Mutating a nanobody against barrier-to-autointegration factor

The starting design is a 125-residue nanobody that sits against a largely helical face of barrier-to-autointegration factor from Protostomia, using all three CDR loops and part of its framework. Every structure and effect described here comes from computer prediction, not from measurement.

Target sequence: MSYNNPTTSQKHRDFTSEPMRNKSVNALPGVGGVLGERLKTSGYSKAKNVLGEYLVRDENKASFQGWMKDQVGANQKQSGDTYNSLQEYQRNFL

Starting nanobody: QVQLVESGGGSVQAGGSLRLSCAASGSIDSFLFMGWFRQAPGKEREGVAALHIEDGITYYANSVKGRFTVSLDNAKNTVYLQMNSLKPEDTALYYCAAFQQLEGGKKSPSPNSYWGQGTQVTVSA

Residues are numbered sequentially along each chain, not by an antibody scheme. The nanobody's CDR1, CDR2 and framework cover the target's stretch from Lys48 to Asp58, with salt bridges at both ends. CDR3 reaches the target's Pro19 and Arg21 and its C-terminal residues, Tyr89 to Leu94. Each mutant is compared with the baseline, the best design so far, which at first is the starting design.

What does Gly105Thr do in CDR3? It is predicted to weaken binding greatly. The glycine only grazes the target's Phe93, and with threonine the model finds no dependable placement for the nanobody. So faint a contact does not explain the loss, though a side chain that branches next to the backbone may suit this loop's shape poorly.

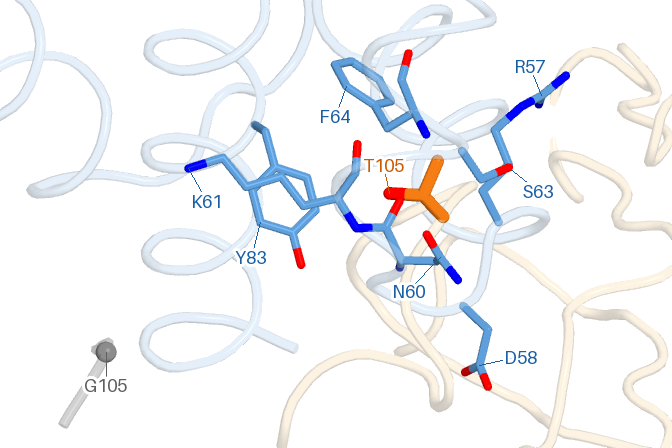
Gly105Thr laid onto the baseline pose, with target residues including Arg57, Asp58 and Phe64; in all close-ups the old side chain is gray, the new one orange and the target blue. The close-ups each come from a single predicted structure, whose polar contacts are dashed; the discussion ignores those that don't recur across predictions.

How does Tyr59Thr fare in CDR2? The modelled interaction gets weaker. The tyrosine hydrogen-bonds to the target's Asn49 and lies across Asn49, Gly52, Glu53 and Val56, whereas the mutant's pose is uncertain. Threonine keeps a hydroxyl, but is probably too short to cover the same stretch of helix.

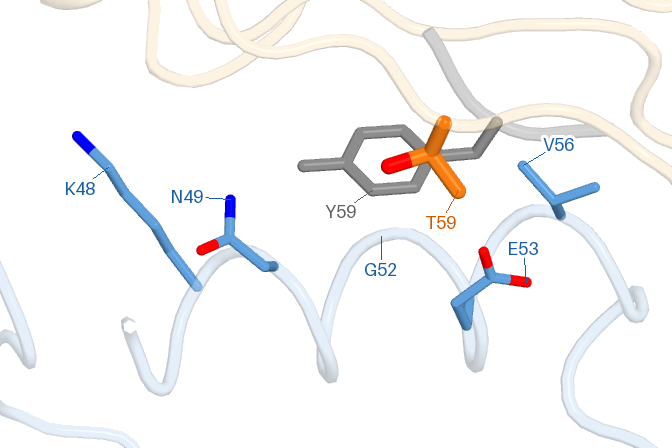
Tyr59Thr with the target's Asn49, Gly52, Glu53 and Val56.

What follows from Phe33Glu in CDR1? Predicted binding falls sharply. The phenylalanine rests on the target's Leu51, Gly52 and Leu55, a nonpolar patch where the glycine leaves room for a ring. The mutant has no reliable pose, plausibly because glutamate removes that ring and offers a charge to a surface that cannot pair with it.

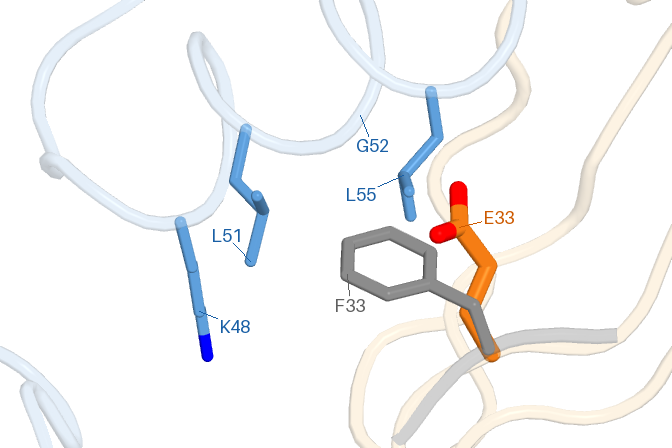
Phe33Glu laid onto the baseline pose, with the target's Leu51, Gly52 and Leu55.

What about Asn112Asp in CDR3? This mutation makes the modelled interaction much weaker. The asparagine sits against Leu94, the target's last residue, and with aspartate the complex is no longer predicted with confidence. The two side chains are nearly the same shape, so charge is the likely cause, perhaps through repulsion from the target's terminal carboxylate.

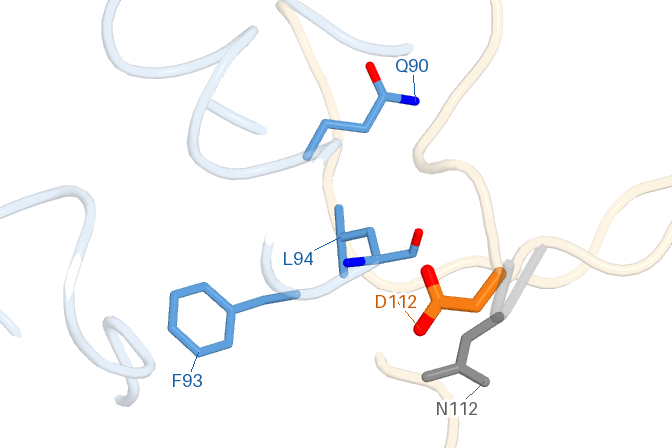
Asn112Asp laid onto the baseline pose, with the target's Gln90, Phe93 and Leu94.

Where does Glu103Asp, also in CDR3, lead? It brings a large drop in predicted binding. The glutamate forms a salt bridge with the target's Arg21, while the mutant does not settle into a trustworthy pose. Aspartate has the same charge but is one carbon shorter, which suggests that reach matters for this pairing.

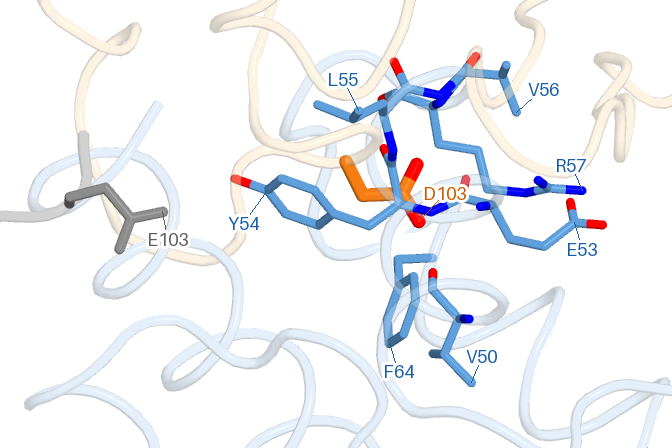
Glu103Asp laid onto the baseline pose, with target residues including Glu53, Tyr54 and Arg57.

What happens with Leu102Met, one position earlier? The modelled interaction stays about the same. The leucine leans on the target's Phe93, and the two backbones share a hydrogen bond. Methionine gives up the packing but keeps the bond, so the main chain seems to be what counts here. The baseline retains leucine.

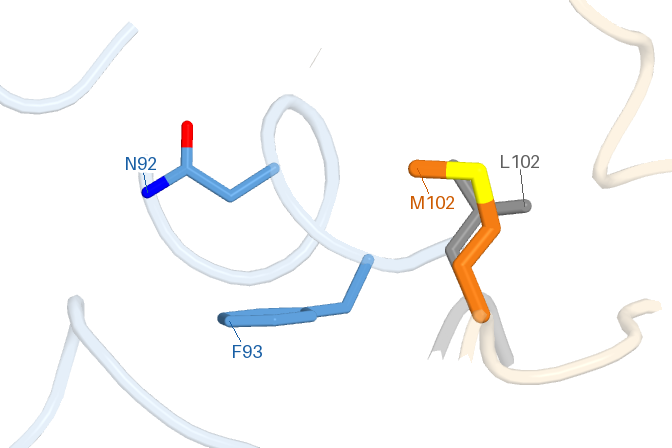
Leu102Met with the target's Asn92 and Phe93.

How does Tyr59Lys compare with the baseline? It is predicted to weaken binding. Lysine could in principle pair with the target's Glu53, but no clear pose emerges. A thin, flexible chain is presumably a poor substitute for a flat ring that spans the helix from the target's Asn49 to Val56.

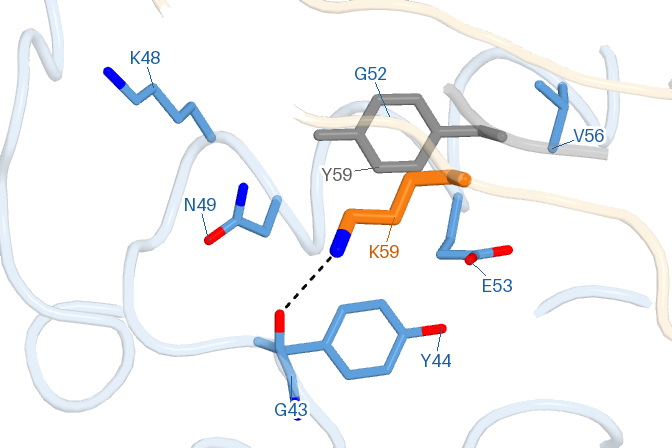
Tyr59Lys with the target's Asn49, Gly52, Glu53 and Val56.

What is the effect of Gln101Tyr in CDR3? The modelled interaction weakens severely. The glutamine touches the target's Pro19 and hydrogen-bonds to its Tyr89, linking two parts of the chain that are far apart in sequence. With tyrosine the placement becomes doubtful, and the rigid ring may be too bulky for the space a slender amide occupies.

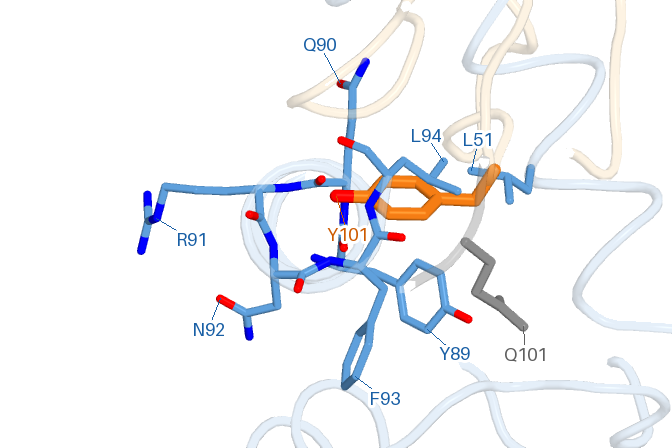
Gln101Tyr laid onto the baseline pose, with target residues including Tyr89, Phe93 and Leu94.

And the neighboring Gln100Asn? Binding is predicted to be far weaker. This glutamine merely brushes the target's Phe93 and Leu94, yet shortening it leaves the model unsure where the nanobody sits. The contacts do not account for this, although the residue might help to hold CDR3 in shape.

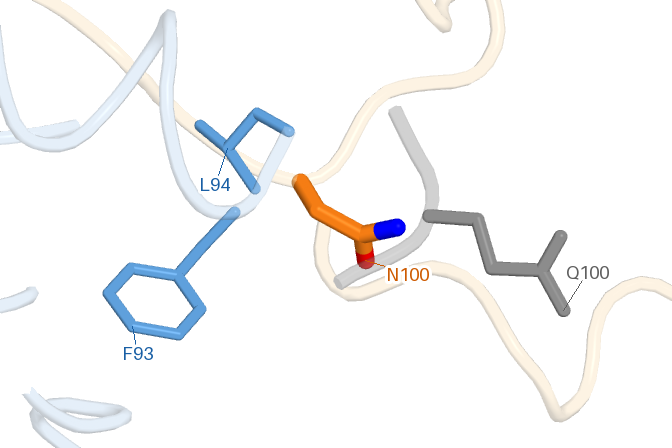
Gln100Asn laid onto the baseline pose, with the target's Phe93 and Leu94.

What does Tyr59Arg do? The predicted interaction is weaker than the baseline's. Arginine has length, a flat end and hydrogen-bond donors, but it yields no dependable pose in place of tyrosine's contacts with the target's Asn49, Gly52, Glu53 and Val56. Together with threonine and lysine, this points to the value of a broad aromatic face here.

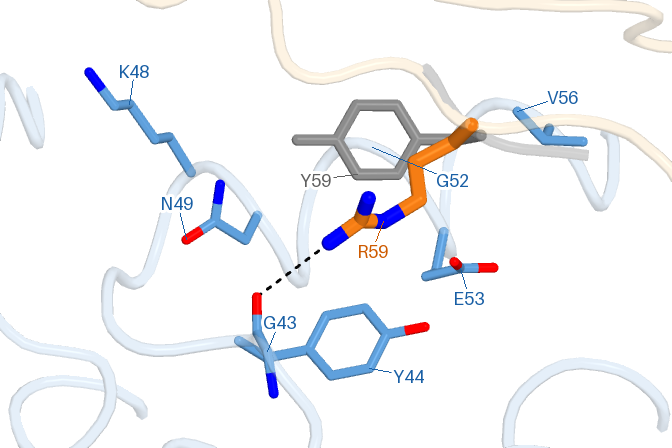
Tyr59Arg with the target's Asn49, Gly52, Glu53 and Val56.

What comes of Ser110Lys in CDR3? It is predicted to strengthen binding, and the mutant becomes the baseline. Neither serine nor lysine keeps steady contact with the target. Elsewhere in the loop, however, the nanobody's Lys106 gains a backbone-to-backbone hydrogen bond with the target's Asn92. The benefit therefore looks indirect, perhaps a shift in how CDR3 lies.

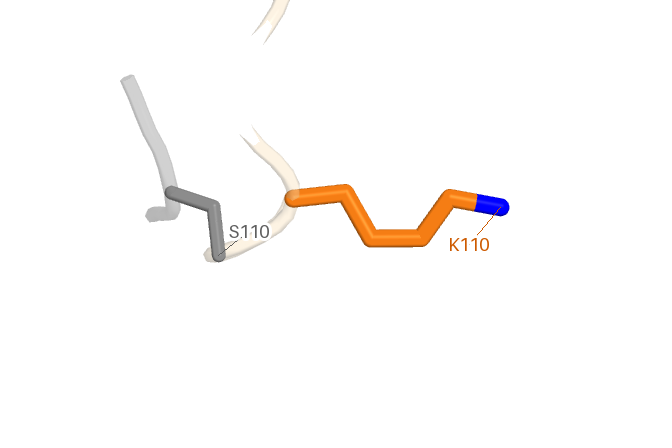
Ser110Lys, with no target residue close enough to be drawn.

How does Glu103Asp behave now that Lys110 is in place? Predicted binding again drops steeply. The baseline's glutamate still pairs with the target's Arg21, and aspartate again leaves the pose unresolved. The same result in two backgrounds supports the idea that the acid needs its full length.

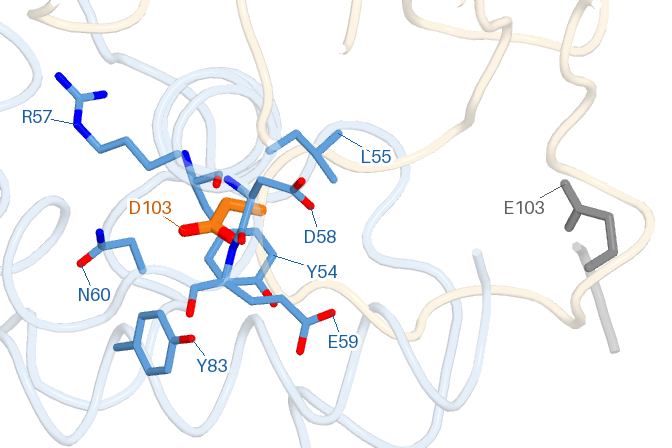
Glu103Asp laid onto the baseline pose, with target residues including Tyr54, Arg57 and Asp58.

What if the mutation is Glu103Ile? The modelled interaction becomes far weaker. Isoleucine cannot form the salt bridge with the target's Arg21, and although the target's Pro19 offers nonpolar surface nearby, no convincing pose results. Taken with aspartate, this suggests that the position needs both charge and reach.

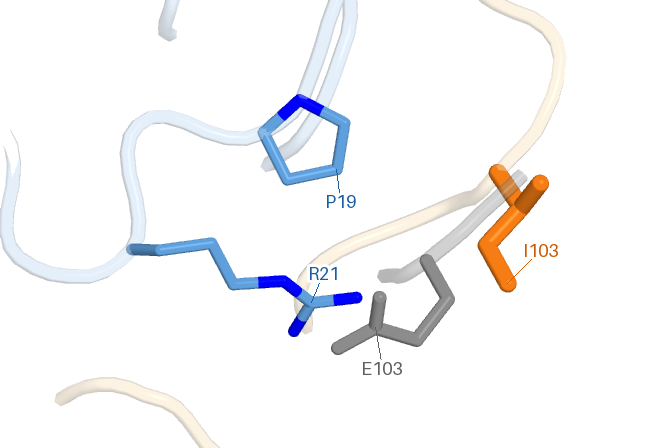
Glu103Ile with the target's Pro19 and Arg21.

What does Gly105Pro do to the loop and its binding? It is predicted to strengthen binding greatly, and is carried forward alongside Lys110. Where glycine only skims the target's Asn92 and Phe93, proline settles against Phe93. Proline rings pack well on aromatic rings, and they also restrict the backbone, which may hold CDR3 in a useful shape. Threonine had the opposite effect in the earlier background, so added bulk alone is unlikely to be the reason.

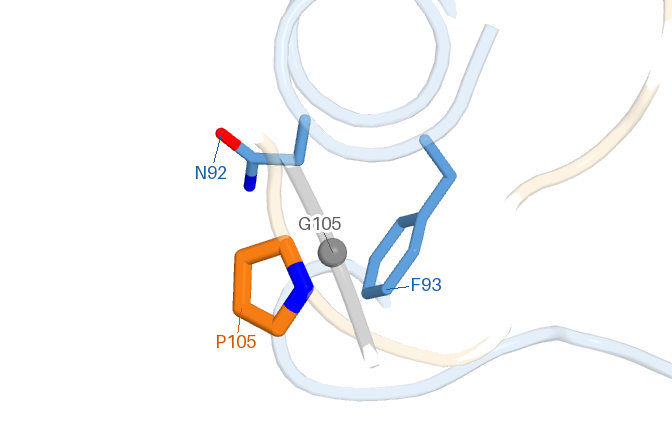
Gly105Pro with the target's Asn92 and Phe93.

How does Leu102Ala turn out? Predicted binding is essentially unchanged, and leucine stays. In this baseline the leucine's one steady contact is its backbone hydrogen bond with the target's Phe93. Alanine keeps that bond and also packs against Phe93, while the nanobody's Lys106 loses its packing and hydrogen bond with the target's Arg91. As with methionine, the side chain appears to matter little while the backbone bond survives.

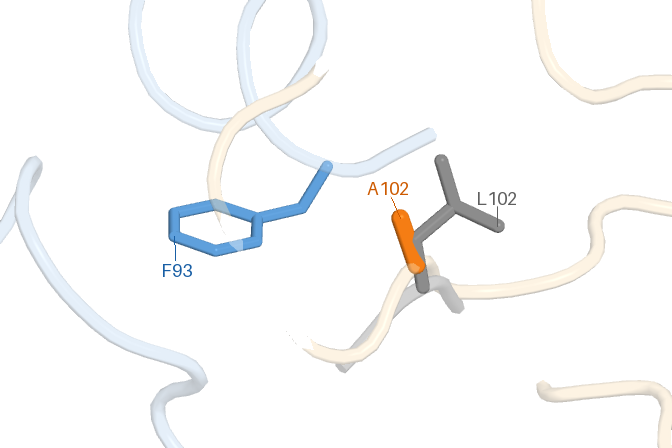
Leu102Ala with the target's Phe93.

What is the result of Phe33Tyr? The modelled interaction is much weaker. Phenylalanine lies on the target's Gly52 and Leu55 in this baseline, and one added hydroxyl is enough to make the pose unreliable. Since glutamate also weakened predicted binding, the patch seems to have no place for a polar group, even on an aromatic ring.

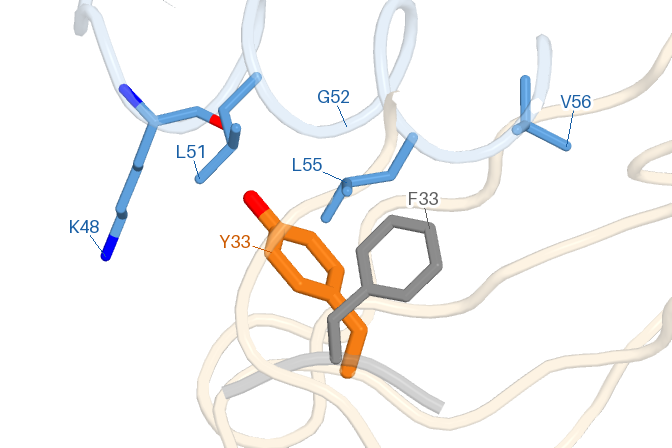
Phe33Tyr laid onto the baseline pose, with the target's Leu51, Gly52 and Leu55.

What about Asp55Tyr in CDR2? It is predicted to weaken binding by a wide margin. The aspartate makes a salt bridge with the target's Lys48, and the mutant cannot be placed with confidence. A ring can lie along a lysine side chain, but here that apparently does not make up for losing the opposite charge.

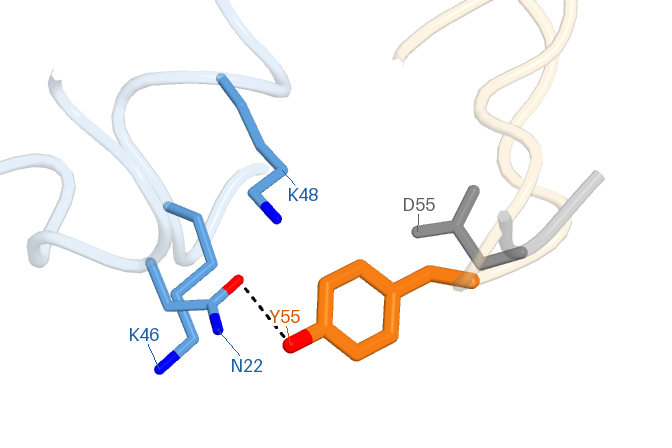
Asp55Tyr with the target's Asn22, Lys46 and Lys48.

What happens with Leu32Phe in CDR1? The modelled interaction gets stronger, and the mutation is kept. Leucine makes only glancing contact with the target's Leu51 and Leu94, whereas phenylalanine nestles against Met20, Lys48 and Leu51. The nanobody's Phe99 also gains contact with the target's Leu94, while its Glu54 loses a salt bridge with the target's Lys48. The larger ring probably fills a partly empty, mostly nonpolar hollow well enough to outweigh that loss.

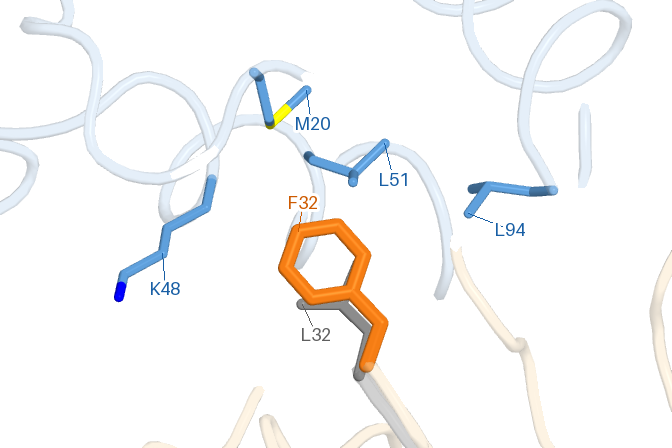
Leu32Phe with the target's Met20, Lys48, Leu51 and Leu94.

The best design overall is Leu32Phe/Gly105Pro/Ser110Lys. It has a confidently modelled interface and is predicted to bind far more strongly than the starting design.

Final nanobody: QVQLVESGGGSVQAGGSLRLSCAASGSIDSFFFMGWFRQAPGKEREGVAALHIEDGITYYANSVKGRFTVSLDNAKNTVYLQMNSLKPEDTALYYCAAFQQLEGPKKSPKPNSYWGQGTQVTVSA

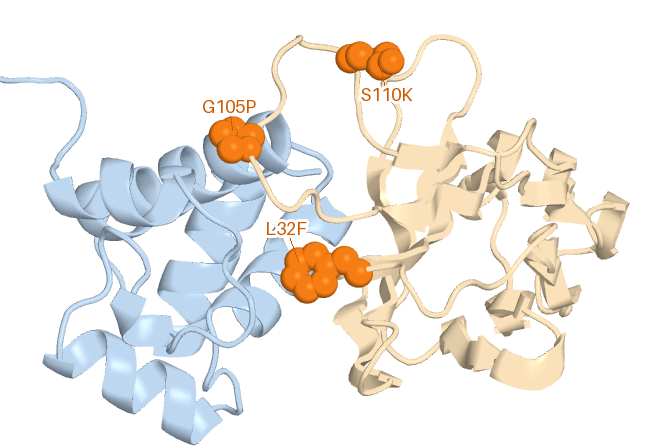
The final complex, with the target pale blue, the nanobody pale orange and the side chains that differ from the start as orange spheres.

The predictions favor a binder that covers the target's helix from Lys48 to Val56 with aromatic rings. That means phenylalanine at binder position 32 against Met20, Lys48 and Leu51, phenylalanine at 33 on Leu51, Gly52 and Leu55, and tyrosine at 59 from Asn49 to Val56. They also favor acids for two of the target's basic residues, with the binder's Asp55 meeting Lys48 and its full-length Glu103 meeting Arg21.

In CDR3, the predictions favor glutamine at 100 and 101, proline at 105 against the target's Phe93, and a neutral asparagine at 112 beside the target's Leu94. Backbone hydrogen bonds from positions 102, 106 and 112 fasten this loop to the target's C-terminus. Position 102 tolerates leucine, methionine or alanine, and lysine at 110 seems to help without steadily touching the target.

The predictions argue against polar groups at 33, short or basic side chains at 59, a shorter amide at 100, a bulky ring at 101, threonine at 105 and negative charge at 112, as well as removing the acid at 55 or shortening or removing the one at 103. Even substitutions that look conservative can carry a large predicted cost on this surface.